# Changing a nanobody against a thiamine-binding domain protein

The target is a thiamine-binding protein domain-containing protein, and the binder is a nanobody (VHH).

Target sequence: MVLLEFSMSPLGKSESVGKYVARSLDIVDKSGVAYRLNPMGTVLEGEWHDVMAVVEQCYARMKKDCNRISCSIKIDYRKGHSGRLSSKVQSVERRLKRSVRT

Starting nanobody: QVQLQESGGGLVQPGGSLRLSCAASGTFSNILLMGWYRQAPGKERELVASIISTGRAKYAESVEGRFTISRDNVKNTLYLQMNSLKPEDTAMYYCRDFVSDSWGQGTQVTVSS

The site is mostly helical. One stretch of the target runs from Asp26 to Ser31 and into a loop at Gly32 and Val33, and another runs from His49 to Lys64. Numbering is sequential along each chain and follows no antibody scheme.

All structures and binding effects here are computed, not measured in a laboratory. Each trial alters the best design so far, called the reference.

## Trial 1: leucine 33 to aspartate

Q: The binder's Leu33, in CDR1, lies against target Ile27, Lys30 and Gln57, and its backbone hydrogen-bonds to Gln57. Is a colleague right to expect poorer binding with aspartate?

A: Yes, predicted binding is far worse, and the reference stays. No reliable pose emerges. The likely cost is putting a charge where nonpolar surfaces meet.

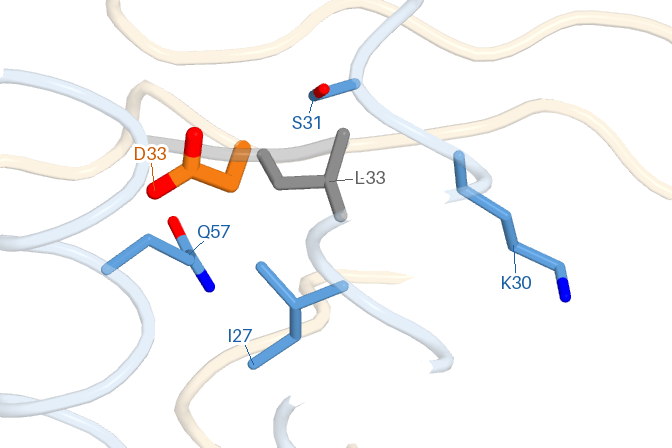
Leucine 33 to aspartate, overlaid on the earlier pose near target Ile27, Lys30 and Gln57, with the old side chain gray, the new orange and target residues blue. Throughout, dashed lines are the polar contacts of just the one model drawn; the description keeps to bonds found in a majority of the models.

## Trial 2: isoleucine 52 to leucine

Q: Suppose the binder's Ile52, which meets target Ser31 and Asp50 from CDR2, becomes leucine. Would predicted binding suffer?

A: No, it improves greatly, and this becomes the reference. Leu52 rests on target Ala53, while binder Ser50 stops packing against Lys30. Leucine branches farther from the backbone, which may suit this spot.

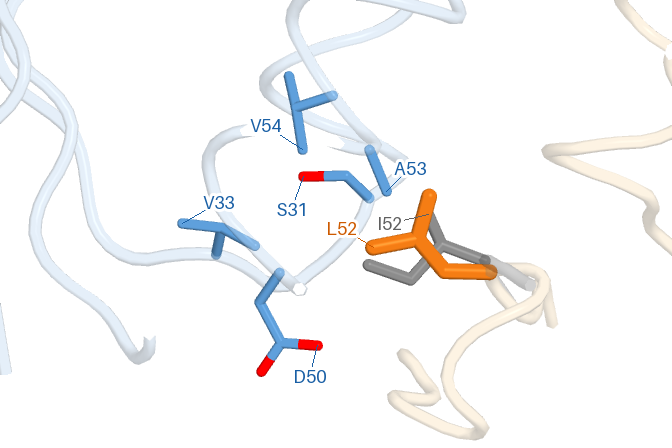
Isoleucine 52 to leucine, with target Ser31, Asp50 and Ala53.

## Trial 3: leucine 52 to tyrosine

Q: Would predicted binding be unaffected if tyrosine replaced the binder's Leu52 beside target Ala53?

A: No, it drops sharply, and Leu52 stays. The variant finds no dependable pose, probably because the ring needs more room than the site offers.

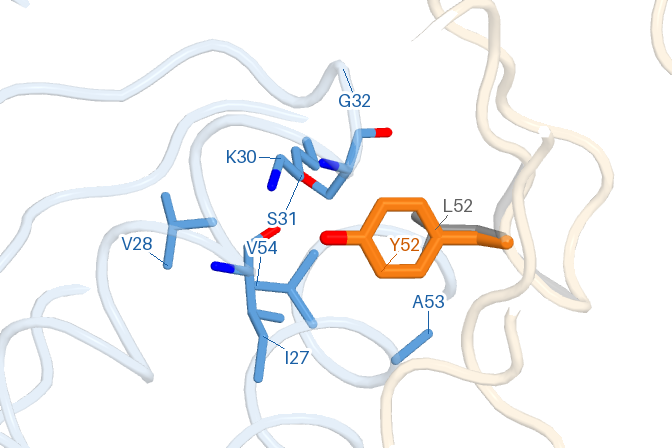
Leucine 52 to tyrosine, overlaid on the earlier pose near target Ser31, Ala53 and Val54.

## Trial 4: leucine 33 to glutamine, arginine 56 to serine

Q: Binder Leu33 touches target Ile27, Lys30 and Gln57. Binder Arg56, in CDR2, lies along Gly32 and Val33 and forms a salt bridge with Asp50. What would you anticipate with glutamine at 33 and serine at 56?

A: A predicted decline, so neither is kept. The pose shifts: Gln33 hydrogen-bonds to the backbone of target Lys30 and pairs backbone to backbone with Ser31, while Ser56 makes no lasting contact. Either the lost packing or the lost salt bridge could be responsible.

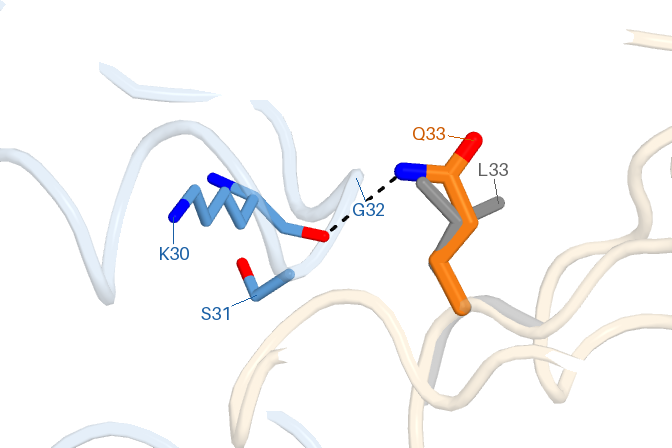
Leucine 33 to glutamine, with the old binder overlaid on the new pose near target Lys30, Ser31 and Gly32.

## Trial 5: phenylalanine 98 to glutamine

Q: The binder's Phe98, in CDR3, presses on target Lys30. Does glutamine improve predicted binding?

A: No, it is far worse, and Phe98 stays. Gln98 only grazes Lys30 and its surroundings. Binder Ser50 regains its packing on Lys30, but binder Asp101 loses a salt bridge to target Arg61. The ring probably covers lysine's hydrocarbon stem better than an amide can.

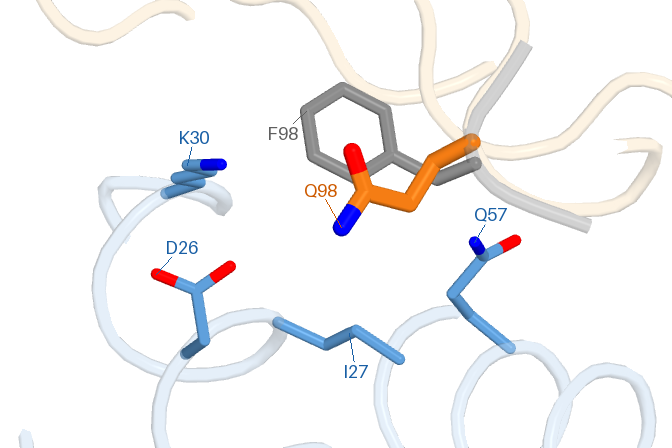
Phenylalanine 98 to glutamine, with target Asp26, Ile27, Lys30 and Gln57.

## Trial 6: phenylalanine 98 to isoleucine

Q: Now isoleucine replaces binder Phe98 against target Lys30. Is the prediction better, worse or a tie?

A: Worse, so the reference holds. Ile98 still meets Lys30, but despite gains elsewhere, binder Leu32 loses its packing on Glu56 and Gln57, and Leu33 its packing on Gln57. Being nonpolar seems insufficient here, and the ring's shape may help seat CDR1.

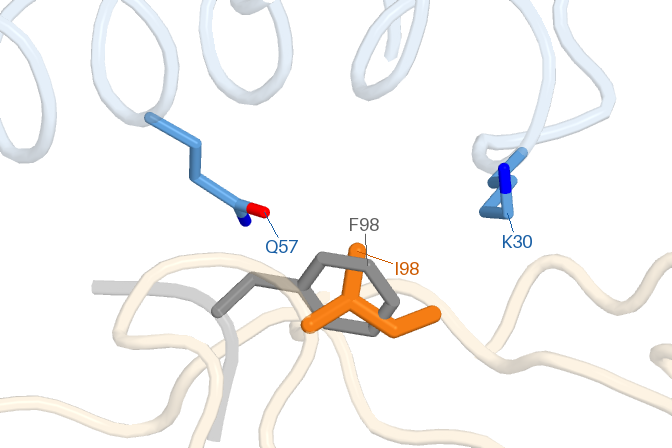
Phenylalanine 98 to isoleucine, with target Lys30 and Gln57.

## Trial 7: valine 99 to threonine

Q: The binder's Val99, in CDR3, sits on target Ala60. A colleague expects threonine to weaken binding. Do you agree?

A: Predicted binding is actually stronger, and Thr99 joins the reference. It keeps the Ala60 contact and hydrogen-bonds to target Gln57. Binder Leu33 also reaches Ser31, and Phe98 reaches Gln57. Threonine plausibly helps by adding a hydroxyl while preserving valine's shape.

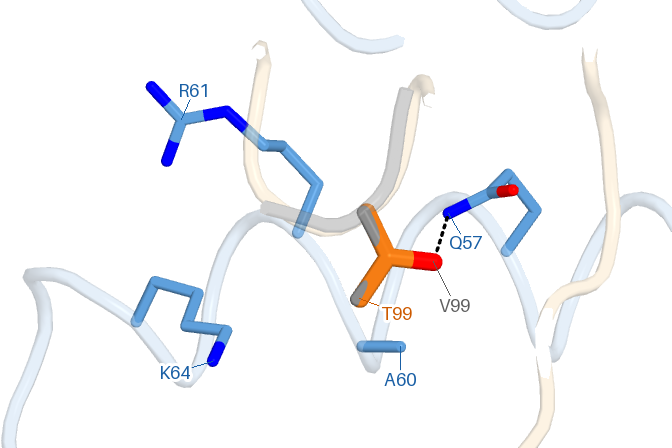
Valine 99 to threonine, with target Gln57 and Ala60.

## Trial 8: leucine 32 to isoleucine, serine 100 to aspartate

Q: Binder Leu32, in CDR1, contacts target Glu56 and Gln57, while Ser100, in CDR3, just brushes Lys64. Suppose they become isoleucine and aspartate. Would predicted binding be poorer?

A: No, it is better, and both are carried forward. Ile32 adds target Ala53 to its contacts, and Asp100 forms a salt bridge with Lys64. Either could help, and this trial cannot separate them.

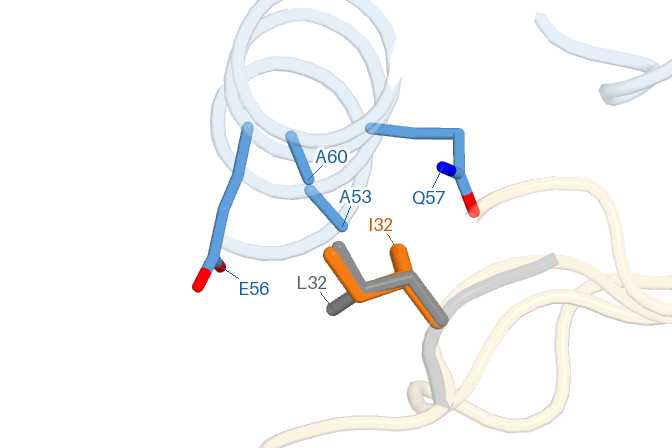
Leucine 32 to isoleucine, with target Ala53, Glu56 and Gln57.

## Trial 9: leucine 33 to arginine

Q: Binder Leu33 now nestles among target Ile27, Lys30, Ser31 and Gln57. Would arginine leave predicted binding as it is?

A: No, it falls steeply, and Leu33 stays. No convincing pose appears. A long, positive side chain probably fits badly in this snug spot beside Lys30.

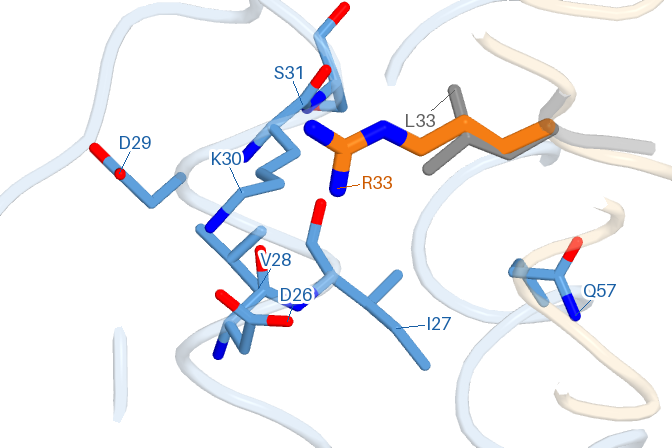
Leucine 33 to arginine, overlaid on the earlier pose near target Ile27, Lys30, Ser31 and Gln57.

## Trial 10: leucine 33 to lysine

Q: What would you anticipate if lysine took binder Leu33's place among those same target residues?

A: A large predicted decline, leaving the reference unchanged. Again there is no reliable pose. Both signs of charge fare badly, suggesting that the position needs nonpolar packing.

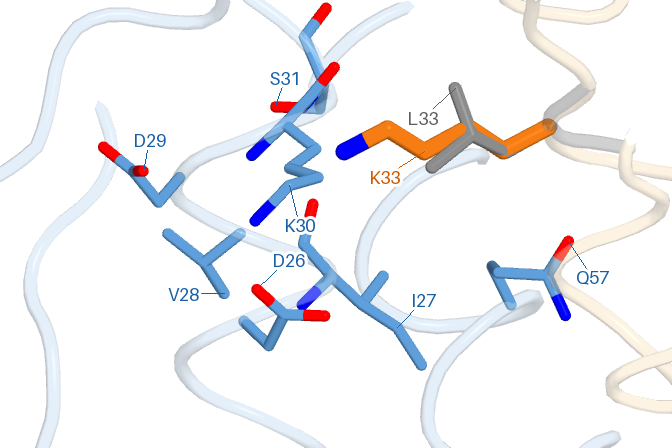
Leucine 33 to lysine, overlaid on the earlier pose near target Ile27, Lys30, Ser31 and Gln57.

## Trial 11: threonine 54 to leucine, threonine 99 to arginine

Q: Binder Thr54, in CDR2, touches target His49 and hydrogen-bonds to Asp50. Binder Thr99 touches Ala60 and hydrogen-bonds to Gln57. Do leucine at 54 and arginine at 99 raise predicted binding?

A: No, it is worse, and both threonines stay. Leu54 retains only His49, Arg99 leans on Lys64, and binder Leu33 loses Ile27. The missing hydrogen bonds may explain the decline, though neither change is tested alone.

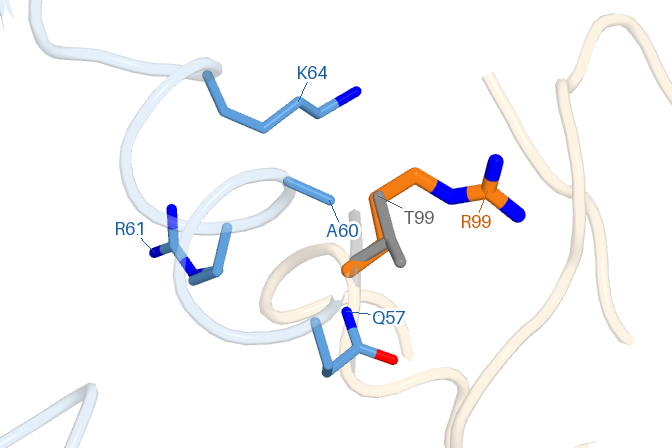
Threonine 99 to arginine, with target Gln57, Ala60 and Lys64.

## Trial 12: isoleucine 32 to asparagine

Q: Binder Ile32 covers target Ala53, Glu56 and Gln57. With asparagine, is the prediction better, worse or a tie?

A: Worse, so Ile32 stays. Asn32 hydrogen-bonds to Glu56 and, through its backbone, to Gln57, but leaves Ala53. Those bonds apparently do not repay the loss of nonpolar surface.

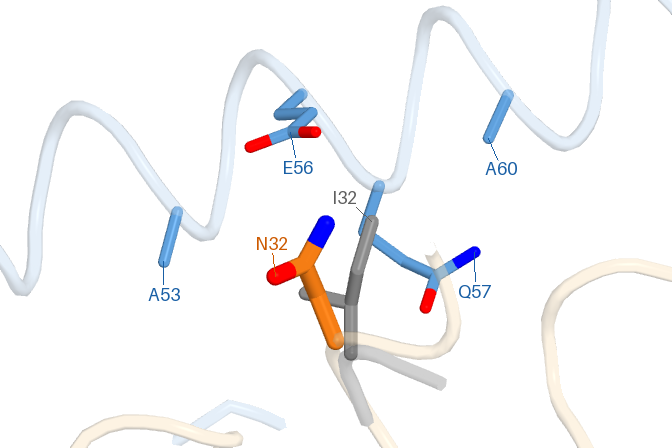
Isoleucine 32 to asparagine, with target Ala53, Glu56 and Gln57.

## Trial 13: leucine 52 to asparagine, phenylalanine 98 to methionine

Q: In the reference, binder Leu52 meets target Ser31 and Val54, and Phe98 meets Lys30 and Gln57. Is a colleague right to expect poorer binding with asparagine at 52 and methionine at 98?

A: Yes, predicted binding is much poorer, and neither is kept. No trustworthy pose results. Both positions have already proved sensitive, so either change could be the cause.

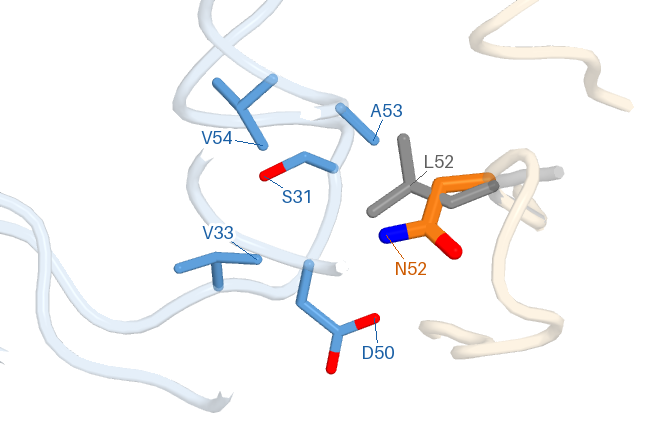
Leucine 52 to asparagine, overlaid on the earlier pose near target Ser31 and Val54.

## Trial 14: serine 50 to glycine

Q: Binder Ser50, in CDR2, hydrogen-bonds to the backbone of target Lys30. Suppose glycine replaces it. Would predicted binding weaken?

A: No, it is about as good, and Ser50 is retained. Gly50 hardly reaches Lys30, while binder Arg56 gains packing on Gly32 and Phe98 on Ile27. The hydrogen bond may be worth little, or these gains may offset it.

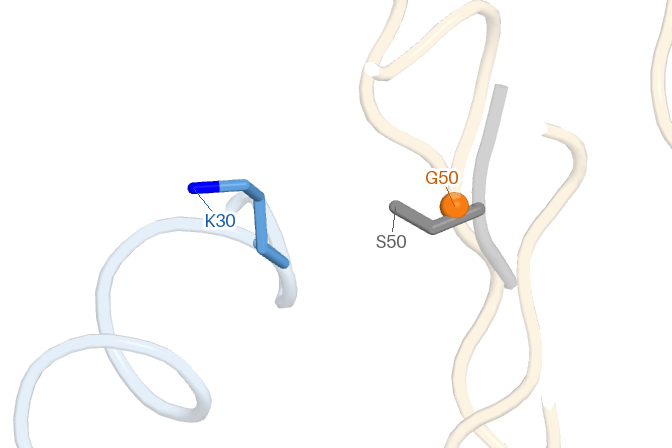
Serine 50 to glycine, with target Lys30.

## Trial 15: isoleucine 32 to tyrosine

Q: Would predicted binding be unaffected if tyrosine replaced binder Ile32 over target Ala53, Glu56 and Gln57?

A: Yes, essentially, and Ile32 remains. Tyr32 trades Ala53 for Ala60 and adds a backbone hydrogen bond to Gln57. This position seems to accept different shapes that supply enough nonpolar surface.

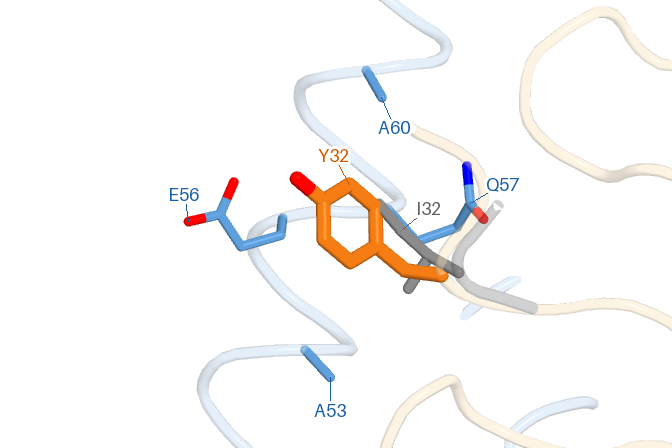
Isoleucine 32 to tyrosine, with target Ala53, Glu56, Gln57 and Ala60.

## Trial 16: leucine 33 to arginine, leucine 52 to serine

Q: Binder Leu33 contacts target Ile27, Lys30, Ser31 and Gln57, and Leu52 contacts Ser31 and Val54. What would you anticipate with arginine at 33 and serine at 52?

A: A steep predicted decline, so the reference stands. No credible pose forms. Arg33 does this alone, so we learn little about Ser52.

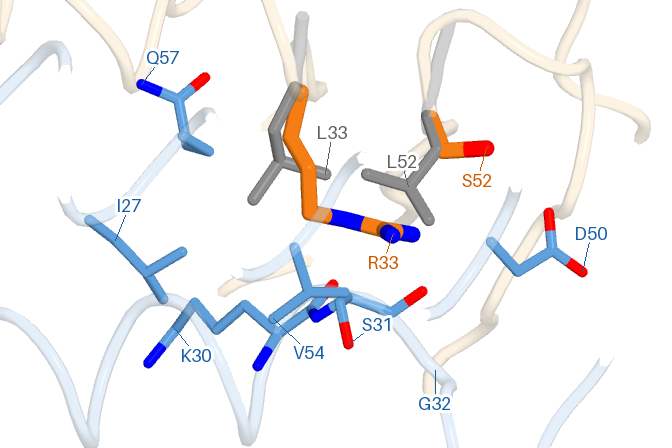
Leucine 33 to arginine and leucine 52 to serine, overlaid on the earlier pose near target Ile27, Lys30, Ser31 and Val54.

## The resulting design

The best design is the reference from trial 8, carrying Ile32, Leu52, Thr99 and Asp100. It is predicted to bind far better than the start, with a confidently modelled interface.

Final nanobody: QVQLQESGGGLVQPGGSLRLSCAASGTFSNIILMGWYRQAPGKERELVASILSTGRAKYAESVEGRFTISRDNVKNTLYLQMNSLKPEDTAMYYCRDFTDDSWGQGTQVTVSS

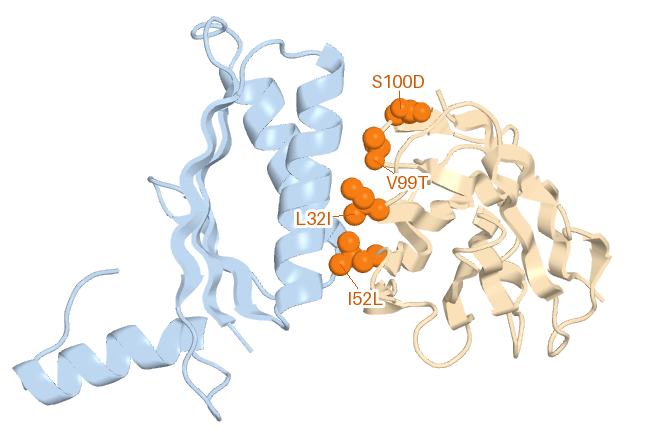
The whole final complex, with the target pale blue, the binder pale orange and side chains that differ from the start as orange spheres.

## What this target wants

The predictions favor a well-fitted nonpolar center: binder Leu33 against target Ile27 and Lys30, Leu52 against Ser31 and Val54, and the Phe98 ring against Lys30 and Gln57. Binder position 32 is more permissive, accepting isoleucine or tyrosine.

Around that center, they favor short polar side chains with a partner, most clearly binder Thr99 with target Gln57. The best design also pairs binder Thr54 with Asp50, Asp100 with Lys64, Lys58 with Asp29 and Arg96 with Asp26, though none of these is tested alone. Ser50 appears dispensable.

The predictions disfavor charge at binder position 33, tyrosine or a return to isoleucine at 52, glutamine or isoleucine at 98, and asparagine at 32. In these models, a new hydrogen bond helps when the existing packing survives.